Side-chain swaps in a nanobody against the BRCT domain of rice DNA polymerase lambda

The starting design is a 125-residue nanobody, modelled with all three CDR loops against a mostly helical surface on its target, the BRCT domain of DNA polymerase lambda from Oryza sativa subsp. japonica. All structures and binding effects here are computed estimates that experiments would have to confirm.

Target sequence: DPDGMFRGVSAFVVPHAVQSRRLEVWKQRLAQMGGRVQEKLAAKGGGGAVTHVLAADAKALLRELDAAWLHRFRGSVVSFEWLEECLKSGERLPEHKFAI

Starting nanobody: QVQLVESGGGLVQAGGSLRLSCAASGFTIRYFTMAWFRRAPGKEREFVAAINWSGGSTYYADSVKGRFTISRDHAKNTVSLQMNSLRPEDTAVYYCAADLGFNPDPTDQSLYDYWGQGTRVTVSA

Backbone model:
């Protein structure tokens, strides 16, 4: 896949505070560009297969995931703006600029 | 800072041609479905043409098929609408639009995130 911008990304996408139609677009773009979308999180170990958690904001994030899980998670927790800005710029941007 | 700017509109006689251009700044069009919509006096805005970001598939309203051609230029970051065999009913303000994500229905204007200010096309009898 020549459009592997998200190669190595395995994302859990938090559904709150975002339109369902928009959420599906985000999942589709990740998958089409080399990423994977994880529908479930492992309770223990947090993010064995998951490298990224994407959410609209901190409120949406905490509605979906408990604080203990987030404390253990060692991957990137970023806003949907990360995806939007990557697509706008045409390149994968540093996650830390979009951390939540 | 995202901006779409249409140009190329004007007055043309029926049967004539015009080429509209839409310049994008603040983002690359490479990963966006780009579209043209139009609004005729007293009417709602309607779909004209779209070009899908993946594979470059094109879509046209029935009223313009065979007469209008949408195209894009990644190097110039522009999308164009070549309008041939123009009719008075093509008179409208033409808008460029961009859909951030893949849009399974390119005719649905509610799915487009960015819009230009429009360029007026008047087709005289």
């Amino acid at each position: 896949d020549p459009d592997g911008m998200f190669r190595g990304v395995s994302a859990f996408v938090v559904p709150h505070a975002v339109q369902s139609r928009r959420l599906e677009v985000w999942k589709q773009r990740l998958a089409q560009m080399g990423g994977r979308v994880q529908e479930k999180l492992a309770a223990k170990g947090g993010g064995g297969a998951v490298t990224h958690v994407l959410a609209a904001d901190a409120k949406a994030l905490l509605r979906e995931l408990d604080a203990a899980w987030l404390h253990r998670f060692r991957g990137s927790v970023v806003s949907f703006e990360w995806l939007e800005e990557c697509l706008k710029s045409g390149e994968r941007l540093p996650e830390h600029k979009f951390a939540i | 800072q995202v901006q779409l700017v249409e140009s190329g509109g004007g007055l043309v006689q029926a049967g004539g041609s015009l080429r509209l251009s839409c310049a994008a700044s603040g983002f690359t069009i490479r990963y966006f479905t780009m579209a043209w919509f139009r609004r005729a006096p007293g009417k709602e805005r309607e779909f004209v043409a779209a070009i899908n970001w993946s594979g470059g598939s094109t879509y046209y309203a029935d009223s313009v098929k065979g007469r209008f051609t949408i195209s894009r230029d990644h190097a110039k970051n522009t999308v164009s609408l070549q309008m041939n065999s123009l009719r008075p009913e093509d008179t409208a303000v033409y808008y460029c639009a961009a859909d951030l994500g893949f849009n399974p229905d390119p005719t649905d204007q509610s799915l487009y995130d960015y819009w230009g200010q429009g360029t007026r096309v008047t087709v005289s009898a």

Numbering runs sequentially along each chain, without an antibody scheme. In CDR1, F27 and F32 rest against target K88, and T28 makes a backbone-to-backbone hydrogen bond with it. Y31 lies among target M5, M33, L87 and G90. In CDR2, W53 covers target R29 and Q32. In CDR3, L100 sits against target W26, E84 and L87 and, like Y31, has a backbone hydrogen bond to target R29. Further along that loop, L111 leans on target R21, D113 forms a salt bridge with target R22, and Y114 hydrogen-bonds to target E84. Every swap is made in the nanobody, on the best design so far, called the baseline.

The first design is F102->L, at a CDR3 phenylalanine that only grazes target V25. Compared with the start, it is predicted to enhance affinity. The leucine settles against target Q28, R29 and Q32, so a smaller, branched side chain may fit this helix more easily than the ring does. This becomes the baseline.

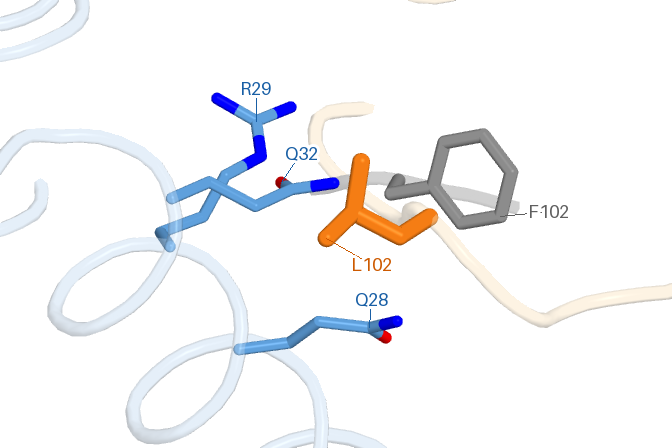
F102->L beside target Q28, R29 and Q32, with the old side chain gray, the new one orange and target residues blue. Only one of the repeated predictions is pictured each time, with dashes for its possible hydrogen bonds; some don't hold up in repeat predictions, and the text doesn't count them.

Next comes N103->D + S110->D + D113->Q. N103 brushes target Q28, S110 has no lasting contact, and D113 pairs with target R22. The predicted result is improved binding. Q113 now hydrogen-bonds to target E84, while neither new aspartate holds a contact. The new bond may help, as may extra negative charge near an arginine-rich helix, but the effects cannot be separated. All three swaps join the baseline, in which nanobody D99 pairs with target R22.

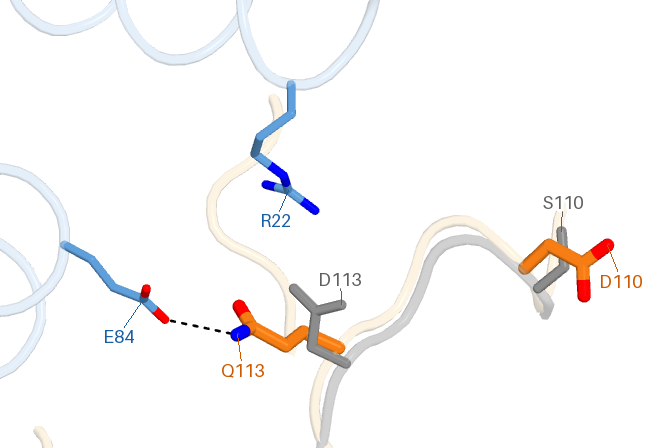
D113->Q and S110->D, with target R22 and E84.

T107->S alters a CDR3 residue with no stable hold on the target. Bearing this swap, the nanobody is expected to bind with about the same strength. Serine makes no regular contact either, which suggests that the lost methyl group matters little. The baseline keeps T107.

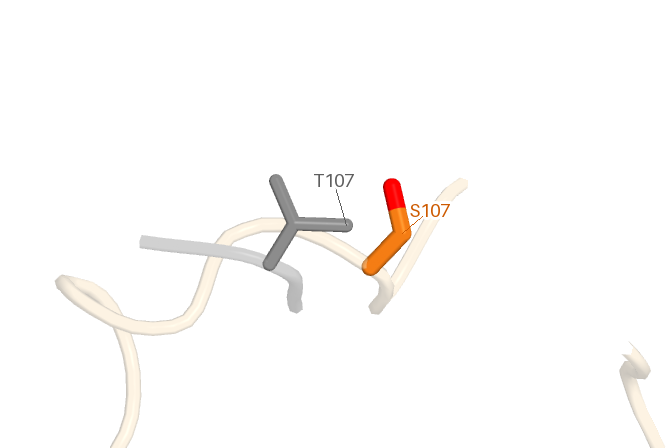
T107->S, with no target residue near enough to draw.

L111->K replaces a leucine that lies against target R21 and has a backbone hydrogen bond to it. Once lysine is introduced, the modelled interaction weakens. K111 still touches target R21, but the hydrogen bond is gone, and setting two positive charges side by side is a likely cost. L111 stays.

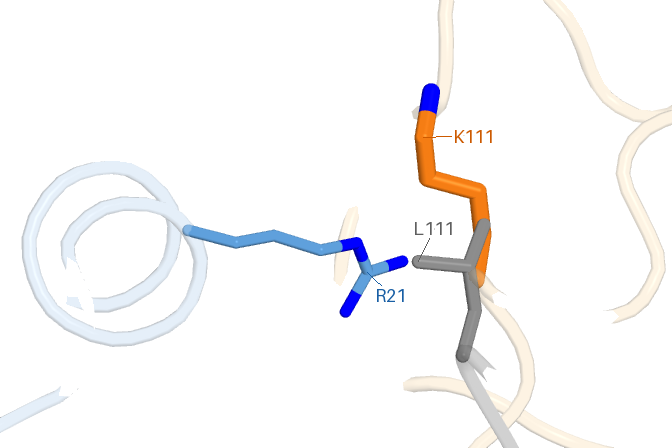
L111->K next to target R21.

The next design is F32->M + D99->G + L100->Y + L111->F. F32 touches target K88, D99 pairs with target R22, L100 nestles among target W26, R29, E84 and L87, and L111 meets target R21. With these swaps, the complex is predicted to be far weaker. The nanobody can no longer be placed reliably, so there are no new contacts to read. Crowding at position 100 and loss of the salt bridge are plausible causes, though neither is isolated. The baseline stands.

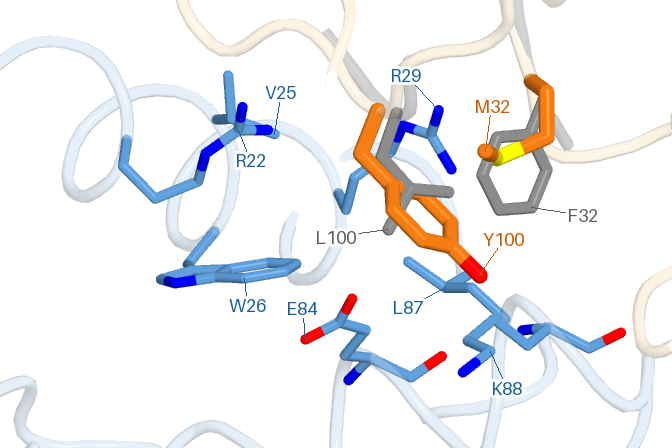
L100->Y and F32->M laid onto the baseline pose, with target R22, V25, W26, R29, E84, L87 and K88.

L102->F restores the original ring where leucine now contacts target Q28 and Q32. In the prediction, this makes the nanobody bind much as before. The ring only skims those two residues. Leucine's earlier advantage does not reappear, so the preference here may depend on the rest of the loop, which has since changed. L102 remains in the baseline.

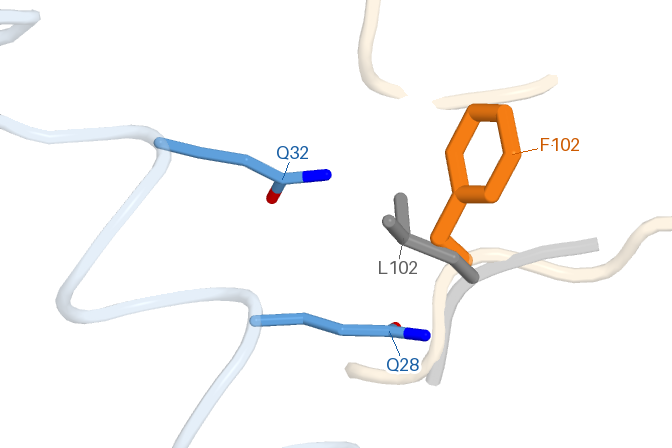
L102->F beside target Q28 and Q32.

Y31->I changes the tyrosine that spans target M5, M33, L87 and G90 and has a backbone hydrogen bond to target R29. Relative to the baseline, it is predicted to reduce affinity sharply. No dependable binding arrangement emerges. Isoleucine is hydrophobic but short and branched, and probably cannot cover the surface that a flat ring reaches. Y31 is kept.

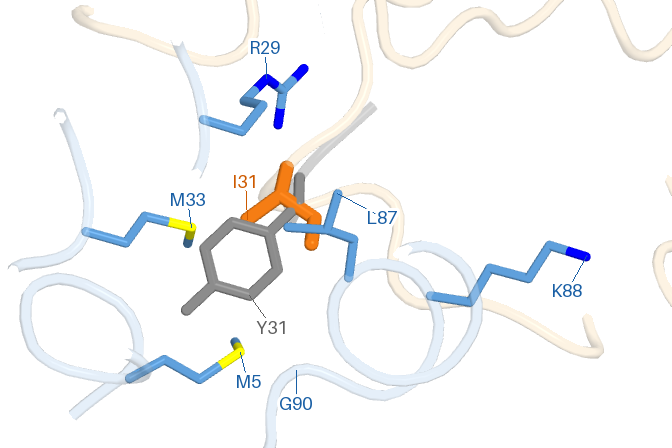
Y31->I among target M5, R29, M33, L87, K88 and G90.

G26->A + T28->Y + F32->D + D99->Q alters three neighbors of target K88: G26 grazes it, T28 bonds to its backbone and F32 rests on it. D99 supplies the salt bridge to target R22. The computed verdict is much poorer binding. The model cannot settle on a placement. Disturbing CDR1 while removing a charge pair could explain this, but no single swap can be blamed, and none is kept.

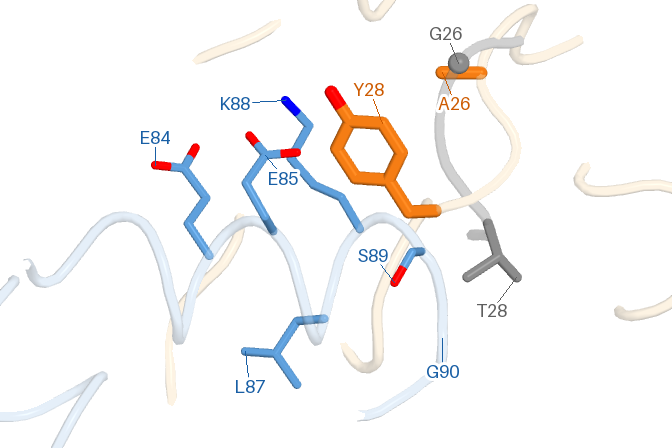
T28->Y and G26->A overlaid on the baseline pose, with target E84, E85, L87, K88, S89 and G90.

In S54->N + L102->S + P106->L + T107->S, only L102 starts with steady contacts, against target Q28 and Q32. Carrying these swaps, the nanobody is predicted to bind more strongly. S102 touches the same pair only lightly, and the other three still hold no contact. The contacts at these positions do not explain the gain, although a change in loop shape or flexibility might. All four enter the baseline.

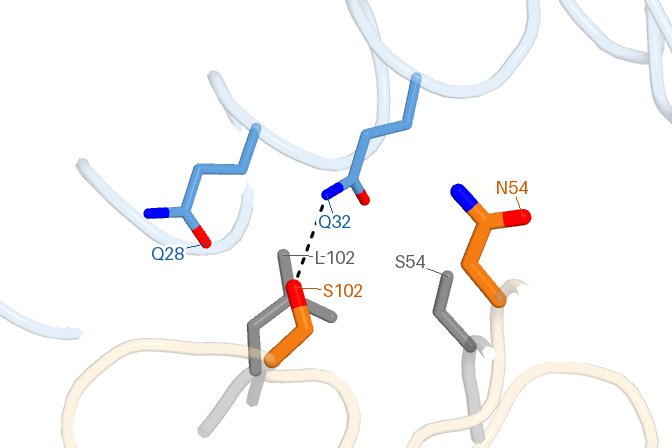
L102->S and S54->N, with target Q28 and Q32.

W53->K replaces the tryptophan lying across target R29, Q32 and M33. With lysine in place, the computed interaction weakens greatly. No trustworthy pose remains. An indole offers a broad face to arginine and methionine side chains, and lysine probably loses that packing while bringing positive charge near target R29. W53 stays.

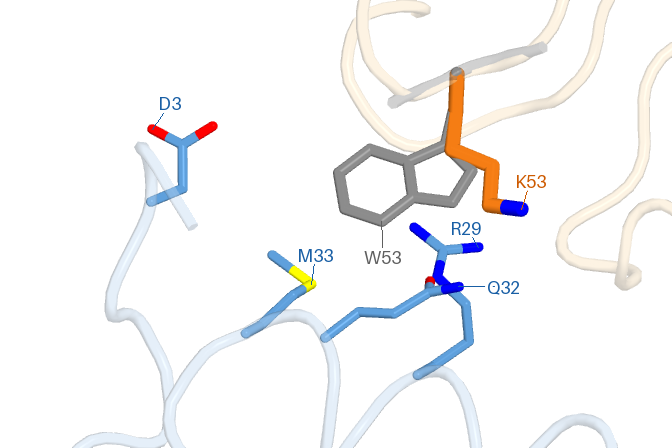
W53->K near target D3, R29, Q32 and M33.

Y31->D acts on a tyrosine that keeps its earlier contacts and, in this baseline, also touches and hydrogen-bonds to target D3. When aspartate is introduced, the predicted complex is far weaker. Its geometry is too uncertain to interpret. As with isoleucine, losing the ring is a likely cause, and a carboxylate should be poorly suited to a greasy patch bordered by target D3. The baseline is unchanged.

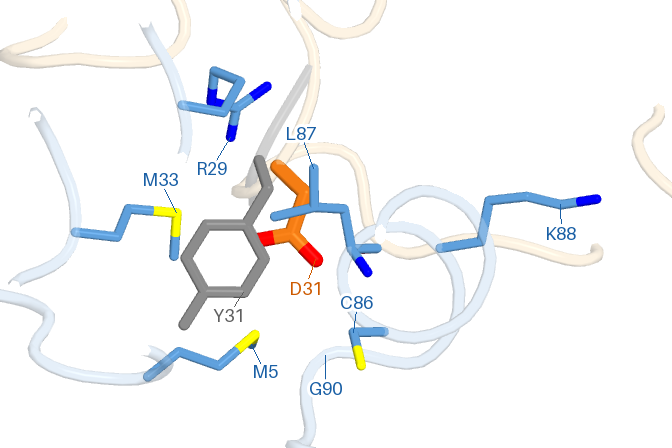
Y31->D laid onto the baseline pose, with target M5, R29, M33, C86, L87, K88 and G90.

F27->Q + T28->D + W53->Q + Q113->R reaches all three loops. F27 and T28 hold target K88, W53 covers target R29, Q32 and M33, and Q113 bonds to target E84. Together the swaps are expected to make the nanobody bind far worse. It finds no convincing position on the target. Losing the tryptophan may be enough, given W53->K, but the other swaps could contribute. None is carried forward.

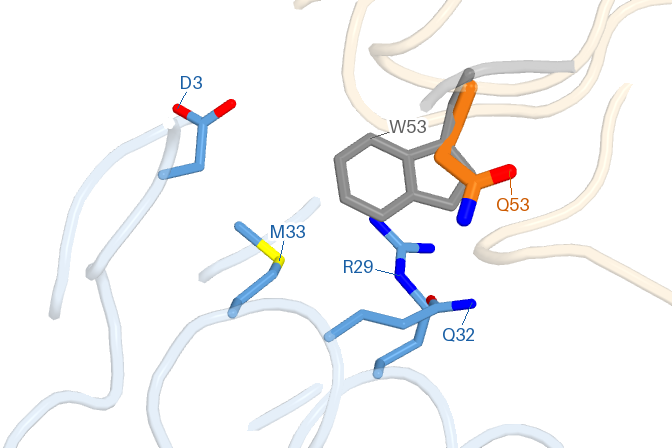
W53->Q overlaid on the baseline pose, with target D3, R29, Q32 and M33.

In S102->F + L111->E + Q113->D, the outgoing serine skims target Q28 and Q32, the leucine leans on target R21, and the glutamine bonds to target E84. Against the baseline, this set is predicted to reduce affinity. F102 grazes target V25 and Q28, E111 and the existing D103 both form salt bridges with target R21, and D113 pairs with target R22. Exposed salt bridges often repay little of the cost of shedding water, and here they may not offset the lost glutamine bond or the returning ring. The baseline holds.

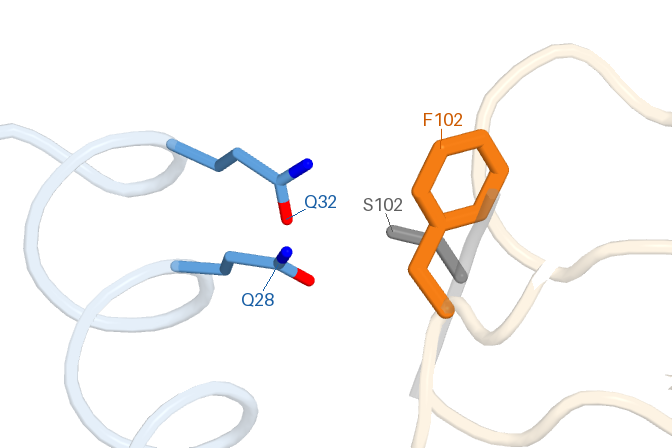
S102->F beside target Q28 and Q32.

F27->E + T28->M + Y114->N changes two residues that hold target K88 and a tyrosine that hydrogen-bonds to target E84. The prediction comes down to much poorer binding. No reliable complex is obtained. Glutamate might in principle pair with target K88, but the lost aromatic packing and the shorter reach of asparagine may count for more. The individual effects are unknown, and all three swaps are dropped.

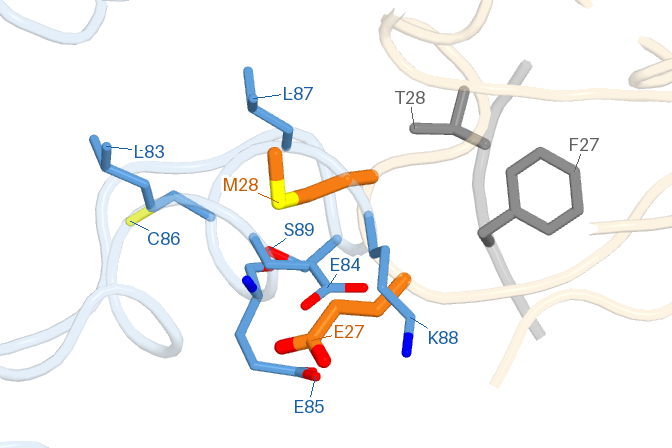
T28->M and F27->E laid onto the baseline pose, with target L83, E84, E85, C86, L87, K88 and S89.

Y31->F + S102->M + Y114->D changes the tyrosines bonded to target D3 and E84, plus the serine near target Q28 and Q32. Bearing these swaps, the nanobody is predicted to bind far less strongly. F31 keeps the hydrophobic contacts and the backbone bond and also meets target P2, but loses target D3. M102 just reaches target Q32, D114 has no lasting partner, and nanobody V2 comes to rest on target K88. The two lost hydrogen bonds are a plausible cause, perhaps with repulsion between D114 and target E84. The baseline keeps its residues.

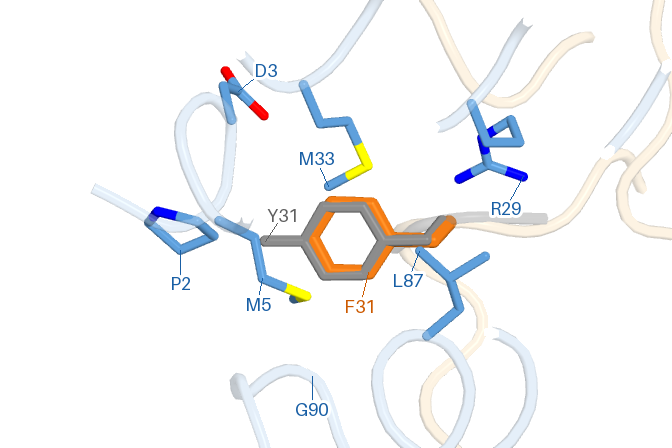
Y31->F among target P2, D3, M5, R29, M33, L87 and G90.

L111->D replaces the leucine resting on target R21. Once it is introduced, the modelled interaction persists essentially unaltered. D111 keeps that contact and adds a backbone hydrogen bond and a salt bridge to the arginine, which nanobody D103 now pairs with too. The attraction may roughly cancel the cost of desolvating the charges, whereas lysine here offers no such attraction. L111 stays.

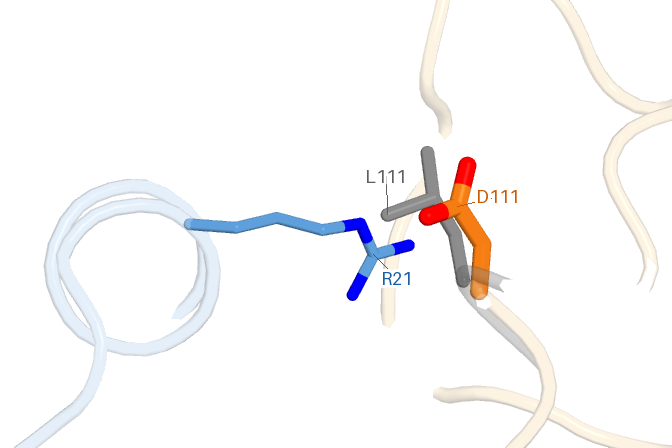
L111->D next to target R21.

The best design overall is therefore the baseline formed by S54->N + L102->S + P106->L + T107->S, which also carries N103->D + S110->D + D113->Q. It is predicted to bind far better than the start, with moderate confidence in the modelled interface, which also includes a salt bridge from nanobody R30 to target D3.

Final nanobody: QVQLVESGGGLVQAGGSLRLSCAASGFTIRYFTMAWFRRAPGKEREFVAAINWNGGSTYYADSVKGRFTISRDHAKNTVSLQMNSLRPEDTAVYYCAADLGSDPDLSDQDLYQYWGQGTRVTVSA

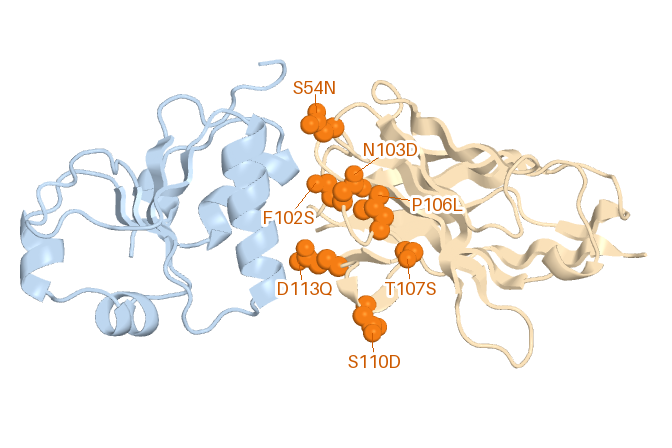
The whole final complex, with the target pale blue, the nanobody pale orange and side chains that differ from the start as orange spheres.

For this target, the predictions most clearly favor two large aromatics on the binder: Y31 on the patch formed by target M5, M33, L87 and G90, within bonding reach of target D3, and W53 across target R29, Q32 and M33. Each single swap tried at these positions brings a large predicted loss. The predictions also favor keeping F27, T28 and F32 around target K88, leucine at 100 against target W26 and L87, acidic D99 opposite target R22, and the hydrogen-bond donors Q113 and Y114 at target E84, though that evidence comes only from combined swaps.

The edge of the interface looks more tolerant. Binder position 111 accepts leucine or aspartate, and position 102 needs no bulky side chain. The changes to avoid, on these predictions, are stripping the aromatic anchors, placing lysine against the target's arginines, and trading existing contacts for salt bridges on the assumption that more charge pairs mean tighter binding.